# Designing a minibinder for an acetyltransferase from Levilactobacillus spicheri

Target sequence: MSLTEAPGRLTIVENDQLLASLHYLTLADDTWVLEQIFVRPSQSTDLAVQLLKRFTSLANAAAVPVKLLDPYAKTYFATYPVLDHLADHQLPVRGPGAVRPVD

Starting binder sequence: LKELIEKIIAKHNKMMKKLLAYVFSEDLSEKIKKIAKKLIKKMQKYVKKAIKLVKKLMKKYKKDKKKMLILDYALIFFNNTQDILSQLEDVLN

Computed backbone of the complex, before any changes:
Amino acid sequence: MSLTEAPGRLTIVENDQLLASLHYLTLADDTWVLEQIFVRPSQSTDLAVQLLKRFTSLANAAAVPVKLLDPYAKTYFATYPVLDHLADHQLPVRGPGAVRPVD
Amino acid sequence: LKELIEKIIAKHNKMMKKLLAYVFSEDLSEKIKKIAKKLIKKMQKYVKKAIKLVKKLMKKYKKDKKKMLILDYALIFFNNTQDILSQLEDVLN
């Protein structure tokens, strides 16, 4: 099981199968928006925590403002205020969890 | 395949960045809300087409594990994006 970084994307893969992913966007003012987190239904939500810890490390090292869309991420950072520059403008927490079925 | 899928995601990301600039605006006027809602509708149509294409390619490459990894990510990404676009539409209402 390995965590891979790419531009705007963190993924956890095992045996050529995606187990979890985190997608973020960089806005024109260099704000990062954490758009979505996914964890495969058969996997522990601990994988989401692993992705969020890595995202936090990357965002804090880059010293960028962060905004949150993903509802799991909103709950996580409300509980663990570890982002150096979490933006003050937030959207209401709603919608699906970090889990999506694969067709 | 990778270049095709990344191009599709990149076009989506460009639209999403534009939408988020409107939605996170402190001065969200009714005029800006109308523009953002029209963009959401355009993006929803794009996402539906992207999902159909990804599913078609998954049938074609079902035995190629590396290509299926790329397609699996894209399908998950666009399915989640549908829910995000619905939430953003609700925020604007």
């Amino acid at each position: 099981m390995s965590l891979t970084e790419a531009p705007g994307r963190l993924t956890i893969v095992e045996n050529d199968q995606l187990l979890a992913s985190l997608h973020y966007l960089t806005l024109a003012d260099d704000t990062w928006v954490l758009e979505q987190i996914f964890v495969r239904p058969s996997q522990s939500t601990d994988l989401a925590v692993q992705l969020l810890k890595r995202f936090t490390s990357l965002a804090n090292a880059a010293a960028v403002p962060v905004k949150l869309l993903d509802p799991y991420a909103k709950t996580y950072f409300a509980t663990y205020p570890v982002l150096d520059h979490l933006a003050d403008h937030q959207l209401p927490v709603r919608g699906p969890g970090a889990v999506r079925p694969v067709d | 395949l990778k270049e095709l899928i990344e191009k599709i995601i990149a076009k989506h990301n460009k639209m999403m960045k534009k939408l988020l600039a409107y939605v996170f605006s402190e001065d969200l006027s009714e005029k800006i809300k109308k523009i953002a809602k029209k963009l959401i509708k355009k993006m929803q149509k794009y996402v539906k087409k992207a999902i159909k294409l990804v599913k078609k390619l998954m049938k074609k490459y079902k035995k190629d594990k590396k290509k299926m990894l790329i397609l699996d990510y894209a399908l998950i990404f666009f399915n989640n994006t549908q829910d995000i676009l619905s939430q953003l539409e609700d925020v604007l209402n």

All structures and binding outcomes here are computed predictions, not laboratory measurements.

## Near the target's Glu35 and Leu91

Trial 1. Does binding get worse or better with the binder substitutions His12Arg and Val91Ile?

Prediction: Better, most likely. In helix 1, His12 only grazes the target's Glu35, whereas the longer, positive Arg12 forms a salt bridge with it. In helix 3, Ile91 rests against the target's Pro92, which valine hardly reaches. Binder Asn13 loses its hydrogen bond to target His23. Either substitution could explain the gain, and both enter the parent sequence, the best design so far.

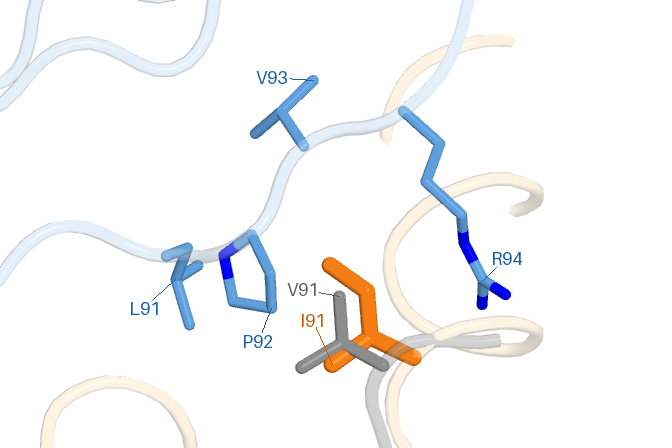
Val91Ile near target Leu91, Pro92, Val93 and Arg94, with the old side chain gray, the new one orange and target residues blue. Each close-up shows one of several predicted models, with close polar atoms joined by dashes; only those that persist from model to model count as bonds in the text.

Trial 2. Is binding worse or better with Phe24Leu?

Prediction: Neither; essentially unchanged. The smaller helix 1 side chain keeps the target's Lys67 and Leu91 but loses Val33, so a ring seems optional here. The parent sequence stays.

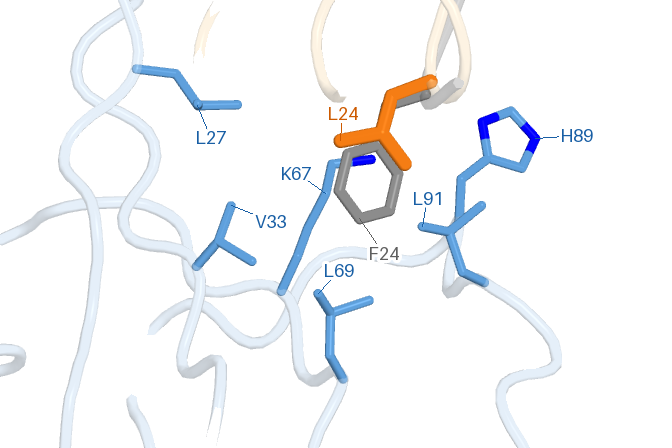
Phe24Leu near target Val33, Lys67 and Leu91.

## Around the target's His23 and neighboring strands

Trial 3. Is the Phe77Leu variant a poorer binder than the parent sequence?

Prediction: No, it is a better binder. Leu77, in helix 3, keeps contact with the target's His23 and adds a backbone hydrogen bond to Gln36. Binder Arg12 and Asn13 gain hydrogen bonds to His23, and Met16 meets target Glu35, though Tyr73 loses its bond to target Arg9. A compact hydrophobic side chain may let its neighbors settle more closely. Leu77 is carried forward.

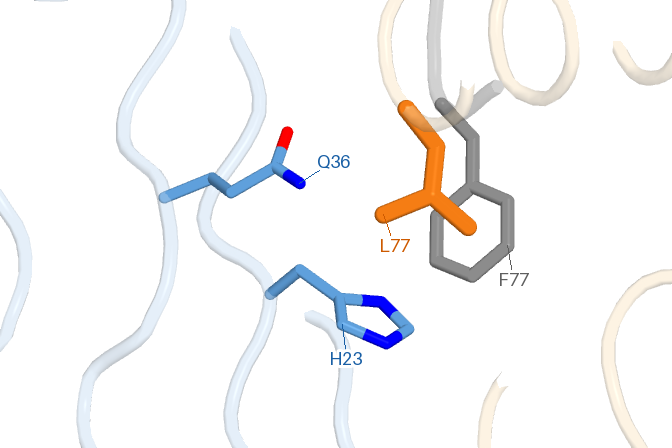
Phe77Leu beside target His23 and Gln36.

Trial 4. Are Asn13Asp and Phe24Tyr together positive, negative or null for affinity?

Prediction: Positive, most likely. Both lie in helix 1. Asp13 keeps asparagine's hydrogen bond to the target's His23 and its contact with Leu25, although it brings a negative charge near Glu35. Tyr24 retains the target's Lys67 and Leu91 and also reaches His89. Neither can be credited alone, and both join the parent sequence.

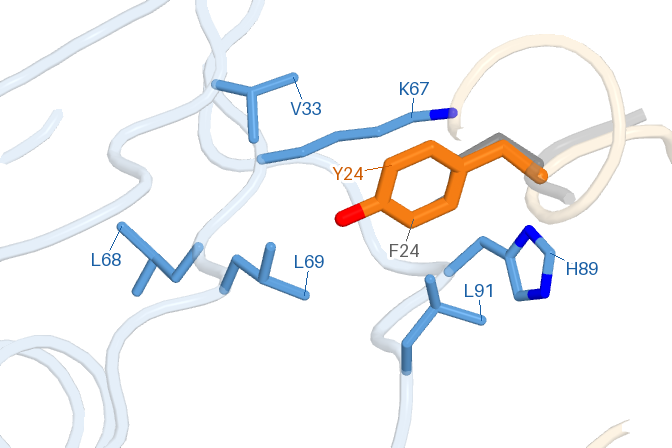
Phe24Tyr near target Lys67, His89 and Leu91.

Trial 5. Does binding get worse or better with Leu69Phe?

Prediction: Most likely neither. In the binder's helix 3, phenylalanine covers the target's Val13, Gln17 and Leu18 as leucine does, but loses Asp16. The extra bulk finds no new partner, and leucine stays.

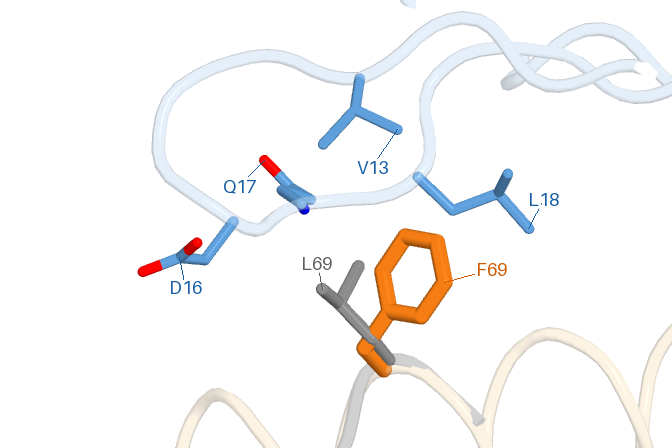
Leu69Phe against target Val13, Asp16, Gln17 and Leu18.

Trial 6. Is binding worse or better with Leu77His?

Prediction: Worse. Histidine keeps leucine's contacts and adds hydrogen bonds to the target's His23 and Gln36, while binder Tyr73 regains its bond to target Arg9. However, binder Arg12 loses its bond to His23, and Met16 and Leu69 lose target Glu35 and Asp16, respectively. Like phenylalanine, this ring may suit the surrounding side chains less well than leucine, which stays.

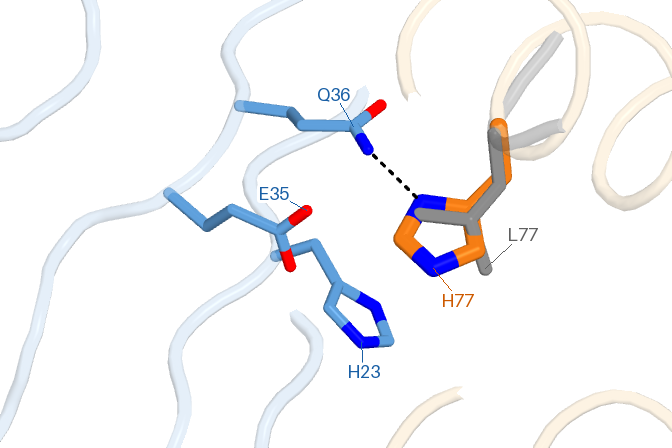
Leu77His near target His23, Glu35 and Gln36.

Trial 7. Is the variant with Val23Ala and Leu77Pro a poorer binder than the parent sequence?

Prediction: Yes, a far poorer binder. Ala23, in helix 1, still touches the target's Leu91. Pro77 keeps the backbone hydrogen bond to target Gln36 but loses leucine's packing against Gln36 and His23. The salt bridge from binder Glu6 to target Arg9 also disappears. Proline tends to distort helices, making it the likelier cause, though it is not tested alone. Neither substitution is kept.

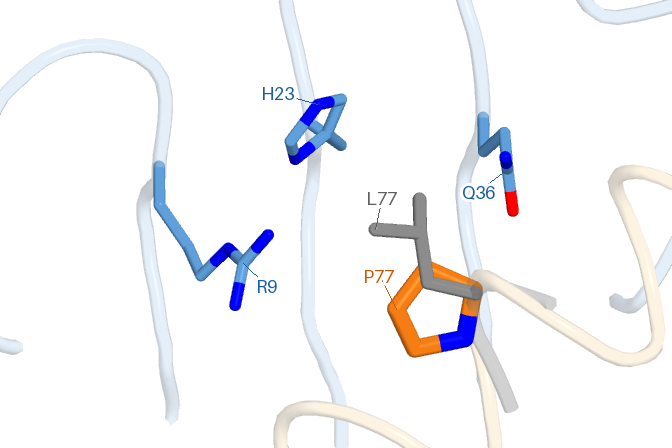
Leu77Pro near target Arg9, His23 and Gln36.

Trial 8. Are Leu20Glu and Val23His together positive, negative or null for affinity?

Prediction: Null, most likely. In helix 1, Glu20 keeps leucine's contact with the target's Val33, loses target Leu69 and sits near the like-charged Glu35. The binder's His23 touches target Leu91, as valine does. Binder Asp13 is no longer close to Glu35, perhaps offsetting the new repulsion. The parent sequence stays.

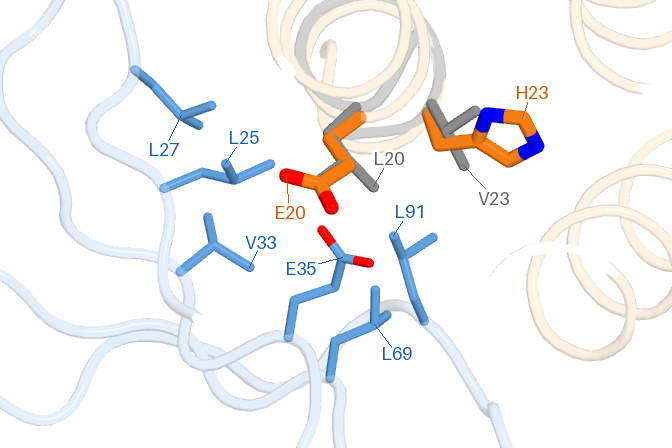
Leu20Glu and Val23His near target Val33, Glu35, Leu69 and Leu91.

Trial 9. Does binding get worse or better with Asp13Glu and Tyr73Arg?

Prediction: Worse, most likely. Glu13 loses aspartate's hydrogen bond to the target's His23 and its contact with Leu25, yet remains near Glu35. In helix 3, Tyr73 spans the target's Arg9, Thr11, Leu18, Ser21 and His23, hydrogen bonding to the last. Arginine retains only Arg9 and Leu18 and sets a positive charge beside Arg9, whose salt bridge to binder Glu6 is lost. Either substitution could be responsible, and neither is kept.

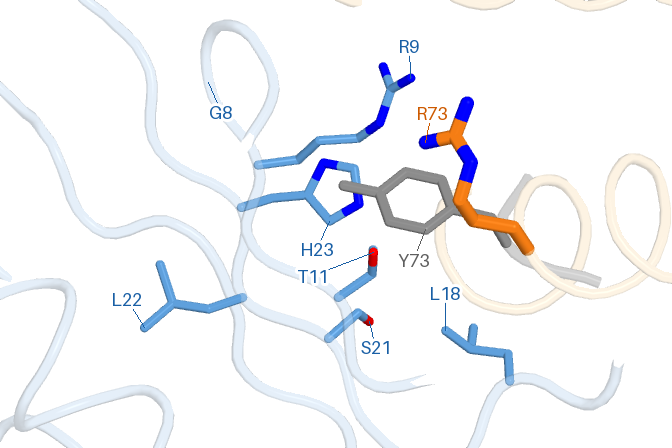
Tyr73Arg near target Arg9, Thr11, Leu18, Ser21 and His23.

Trial 10. Is binding worse or better with Lys17Ser and Val23Ala?

Prediction: Neither; about the same. Lys17, in helix 1, lies along the target's Leu25, Thr26 and Leu27, which the short serine only skims. Ala23 keeps target Leu91, and binder Tyr24 gains target Val33. The parent sequence stays, but alanine's apparent harmlessness points further to proline as the problem in trial 7.

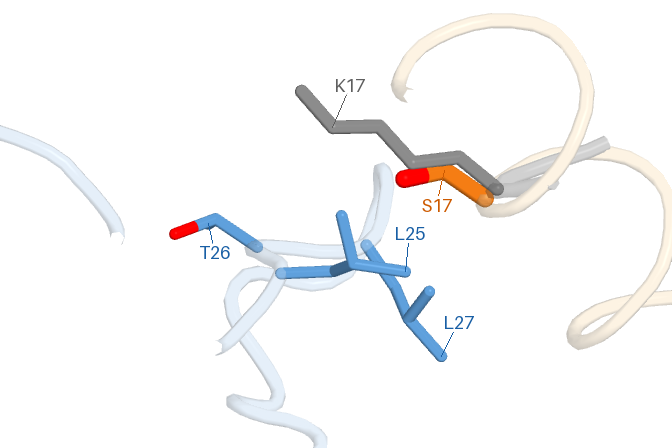
Lys17Ser beside target Leu25, Thr26 and Leu27.

## Helix 3 and the target's loops

Trial 11. Is the Asn80Ile variant a poorer binder than the parent sequence?

Prediction: No, a roughly equivalent binder. Isoleucine gives up asparagine's hydrogen bond to the target's Gln36, still touches that residue and reaches Ala98. Nonpolar contact may compensate for the lost bond. Asn80 stays.

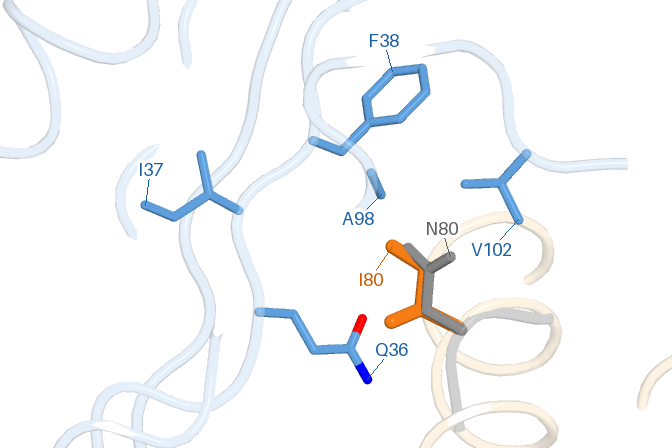
Asn80Ile near target Gln36, Phe38 and Ala98.

Trial 12. Are Lys65Tyr and Ile91Trp together positive, negative or null for affinity?

Prediction: Null, most likely. Tyr65 touches the target's Asp16, as lysine does. Trp91 keeps target Pro92 and adds Leu91, while binder Ile84 and Leu88 also gain contact with that loop. The contacts do not explain why this brings no gain. Neither substitution is kept.

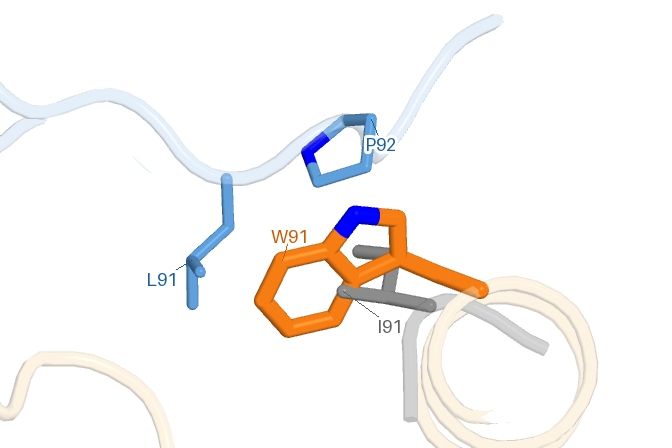
Ile91Trp beside target Leu91 and Pro92.

Trial 13. Does binding get worse or better with Gln87Asp and Leu88Arg?

Prediction: Most likely neither. Asp87 keeps glutamine's hydrogen bond to the backbone of the target's Arg94 and trades contact with Val93 for Arg94. Where Leu88 only brushes the loop, arginine meets target Leu91 and hydrogen bonds to the Pro92 backbone. Binder Ile84 loses target Leu69, so gains and losses may cancel. The parent sequence stays.

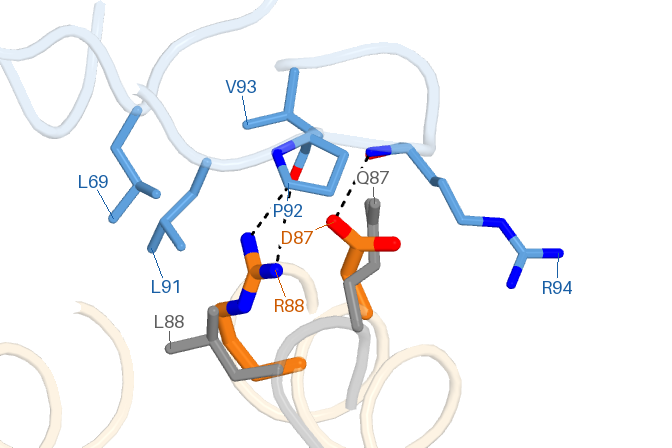
Gln87Asp and Leu88Arg near target Leu91, Pro92, Val93 and Arg94.

Trial 14. Is binding worse or better with Gln87Leu?

Prediction: Neither; essentially unchanged. Leucine keeps contact with the target's Val93, but its side chain cannot hydrogen bond to the Arg94 backbone. That bond appears dispensable. Gln87 stays.

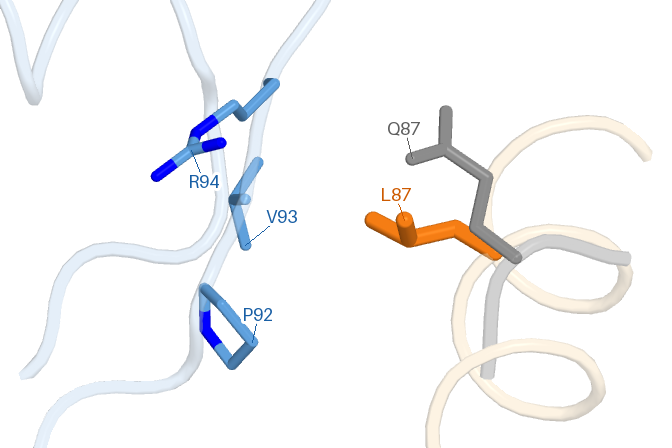
Gln87Leu near target Pro92, Val93 and Arg94.

## Facing the target's His23 and Glu35

Trial 15. Is the variant with Arg12His and Lys65His a poorer binder than the parent sequence?

Prediction: No, a comparable binder. Returning to His12 removes the salt bridge to the target's Glu35 and the hydrogen bond to His23. His65 keeps target Asp16, while binder Ile84 loses Glu35. The salt bridge from trial 1 thus seems inessential in this setting. Neither substitution is kept.

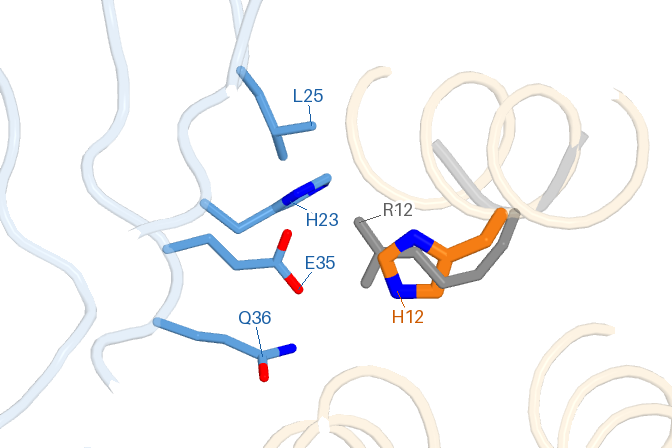
Arg12His near target His23, Glu35 and Gln36.

Trial 16. Are Ile9Met and Arg12Ile together positive, negative or null for affinity?

Prediction: Null, most likely. In helix 1, Met9 only grazes the target's Arg9, much as isoleucine does. Ile12 loses arginine's bonds and makes no lasting target contact, and binder Asp13 loses its bond to target His23. Meanwhile, binder Leu69 gains contact and a backbone hydrogen bond with target Arg40, which may compensate. The parent sequence stays.

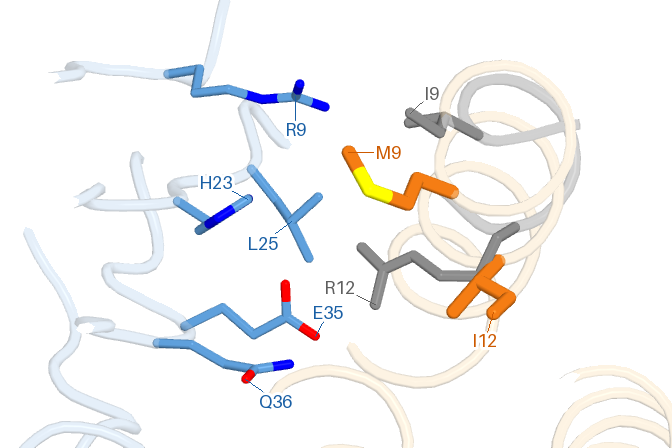
Arg12Ile and Ile9Met near target Arg9, His23 and Glu35.

## What this target wants

The best design comes from trial 4 and carries His12Arg, Asn13Asp, Phe24Tyr, Phe77Leu and Val91Ile. It is predicted to bind far better than the starting design, with a confidently modelled interface.

Final binder sequence: LKELIEKIIAKRDKMMKKLLAYVYSEDLSEKIKKIAKKLIKKMQKYVKKAIKLVKKLMKKYKKDKKKMLILDYALILFNNTQDILSQLEDILN

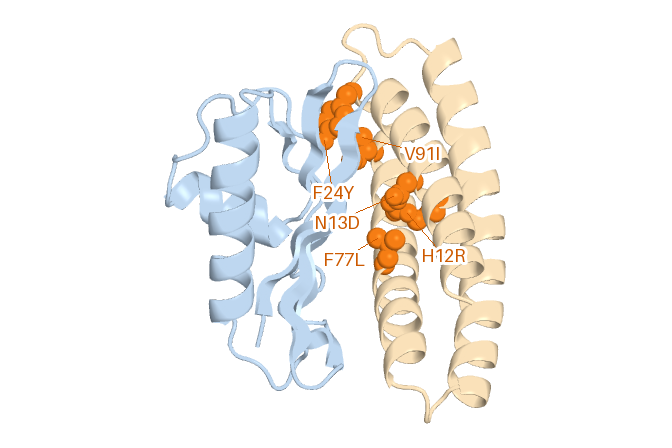
The final complex, with the target pale blue, the binder pale orange and side chains that differ from the start as orange spheres.

The predictions favor helices 1 and 3 lying across the target's strands around His23 and Gln36. The clearest preference is at binder position 77, where compact, nonpolar leucine outperforms phenylalanine and histidine. Broad, aromatic Tyr73 and short, hydrogen-bonding Asp13 are favored beside target His23, on evidence from paired substitutions. Arg12, Tyr24 and Ile91 also arrive in pairs, and each can be replaced with little predicted effect.

In the model, binder Glu6 and Asp72 form salt bridges with target Arg9 and Arg40, Thr81 hydrogen bonds to target Gln36, and Met16, Ile76 and Ile84 supply hydrophobic contact, though none is varied. Binder positions 9, 17, 20, 23, 65, 69, 80, 87 and 88 appear tolerant, and extra bulk or bonds toward the target's loop from Leu91 to Arg94 bring no further predicted gain.

The predictions argue against rings or proline at binder position 77, and against combining a longer acid at 13 with a positive charge at 73, next to the target's Arg9.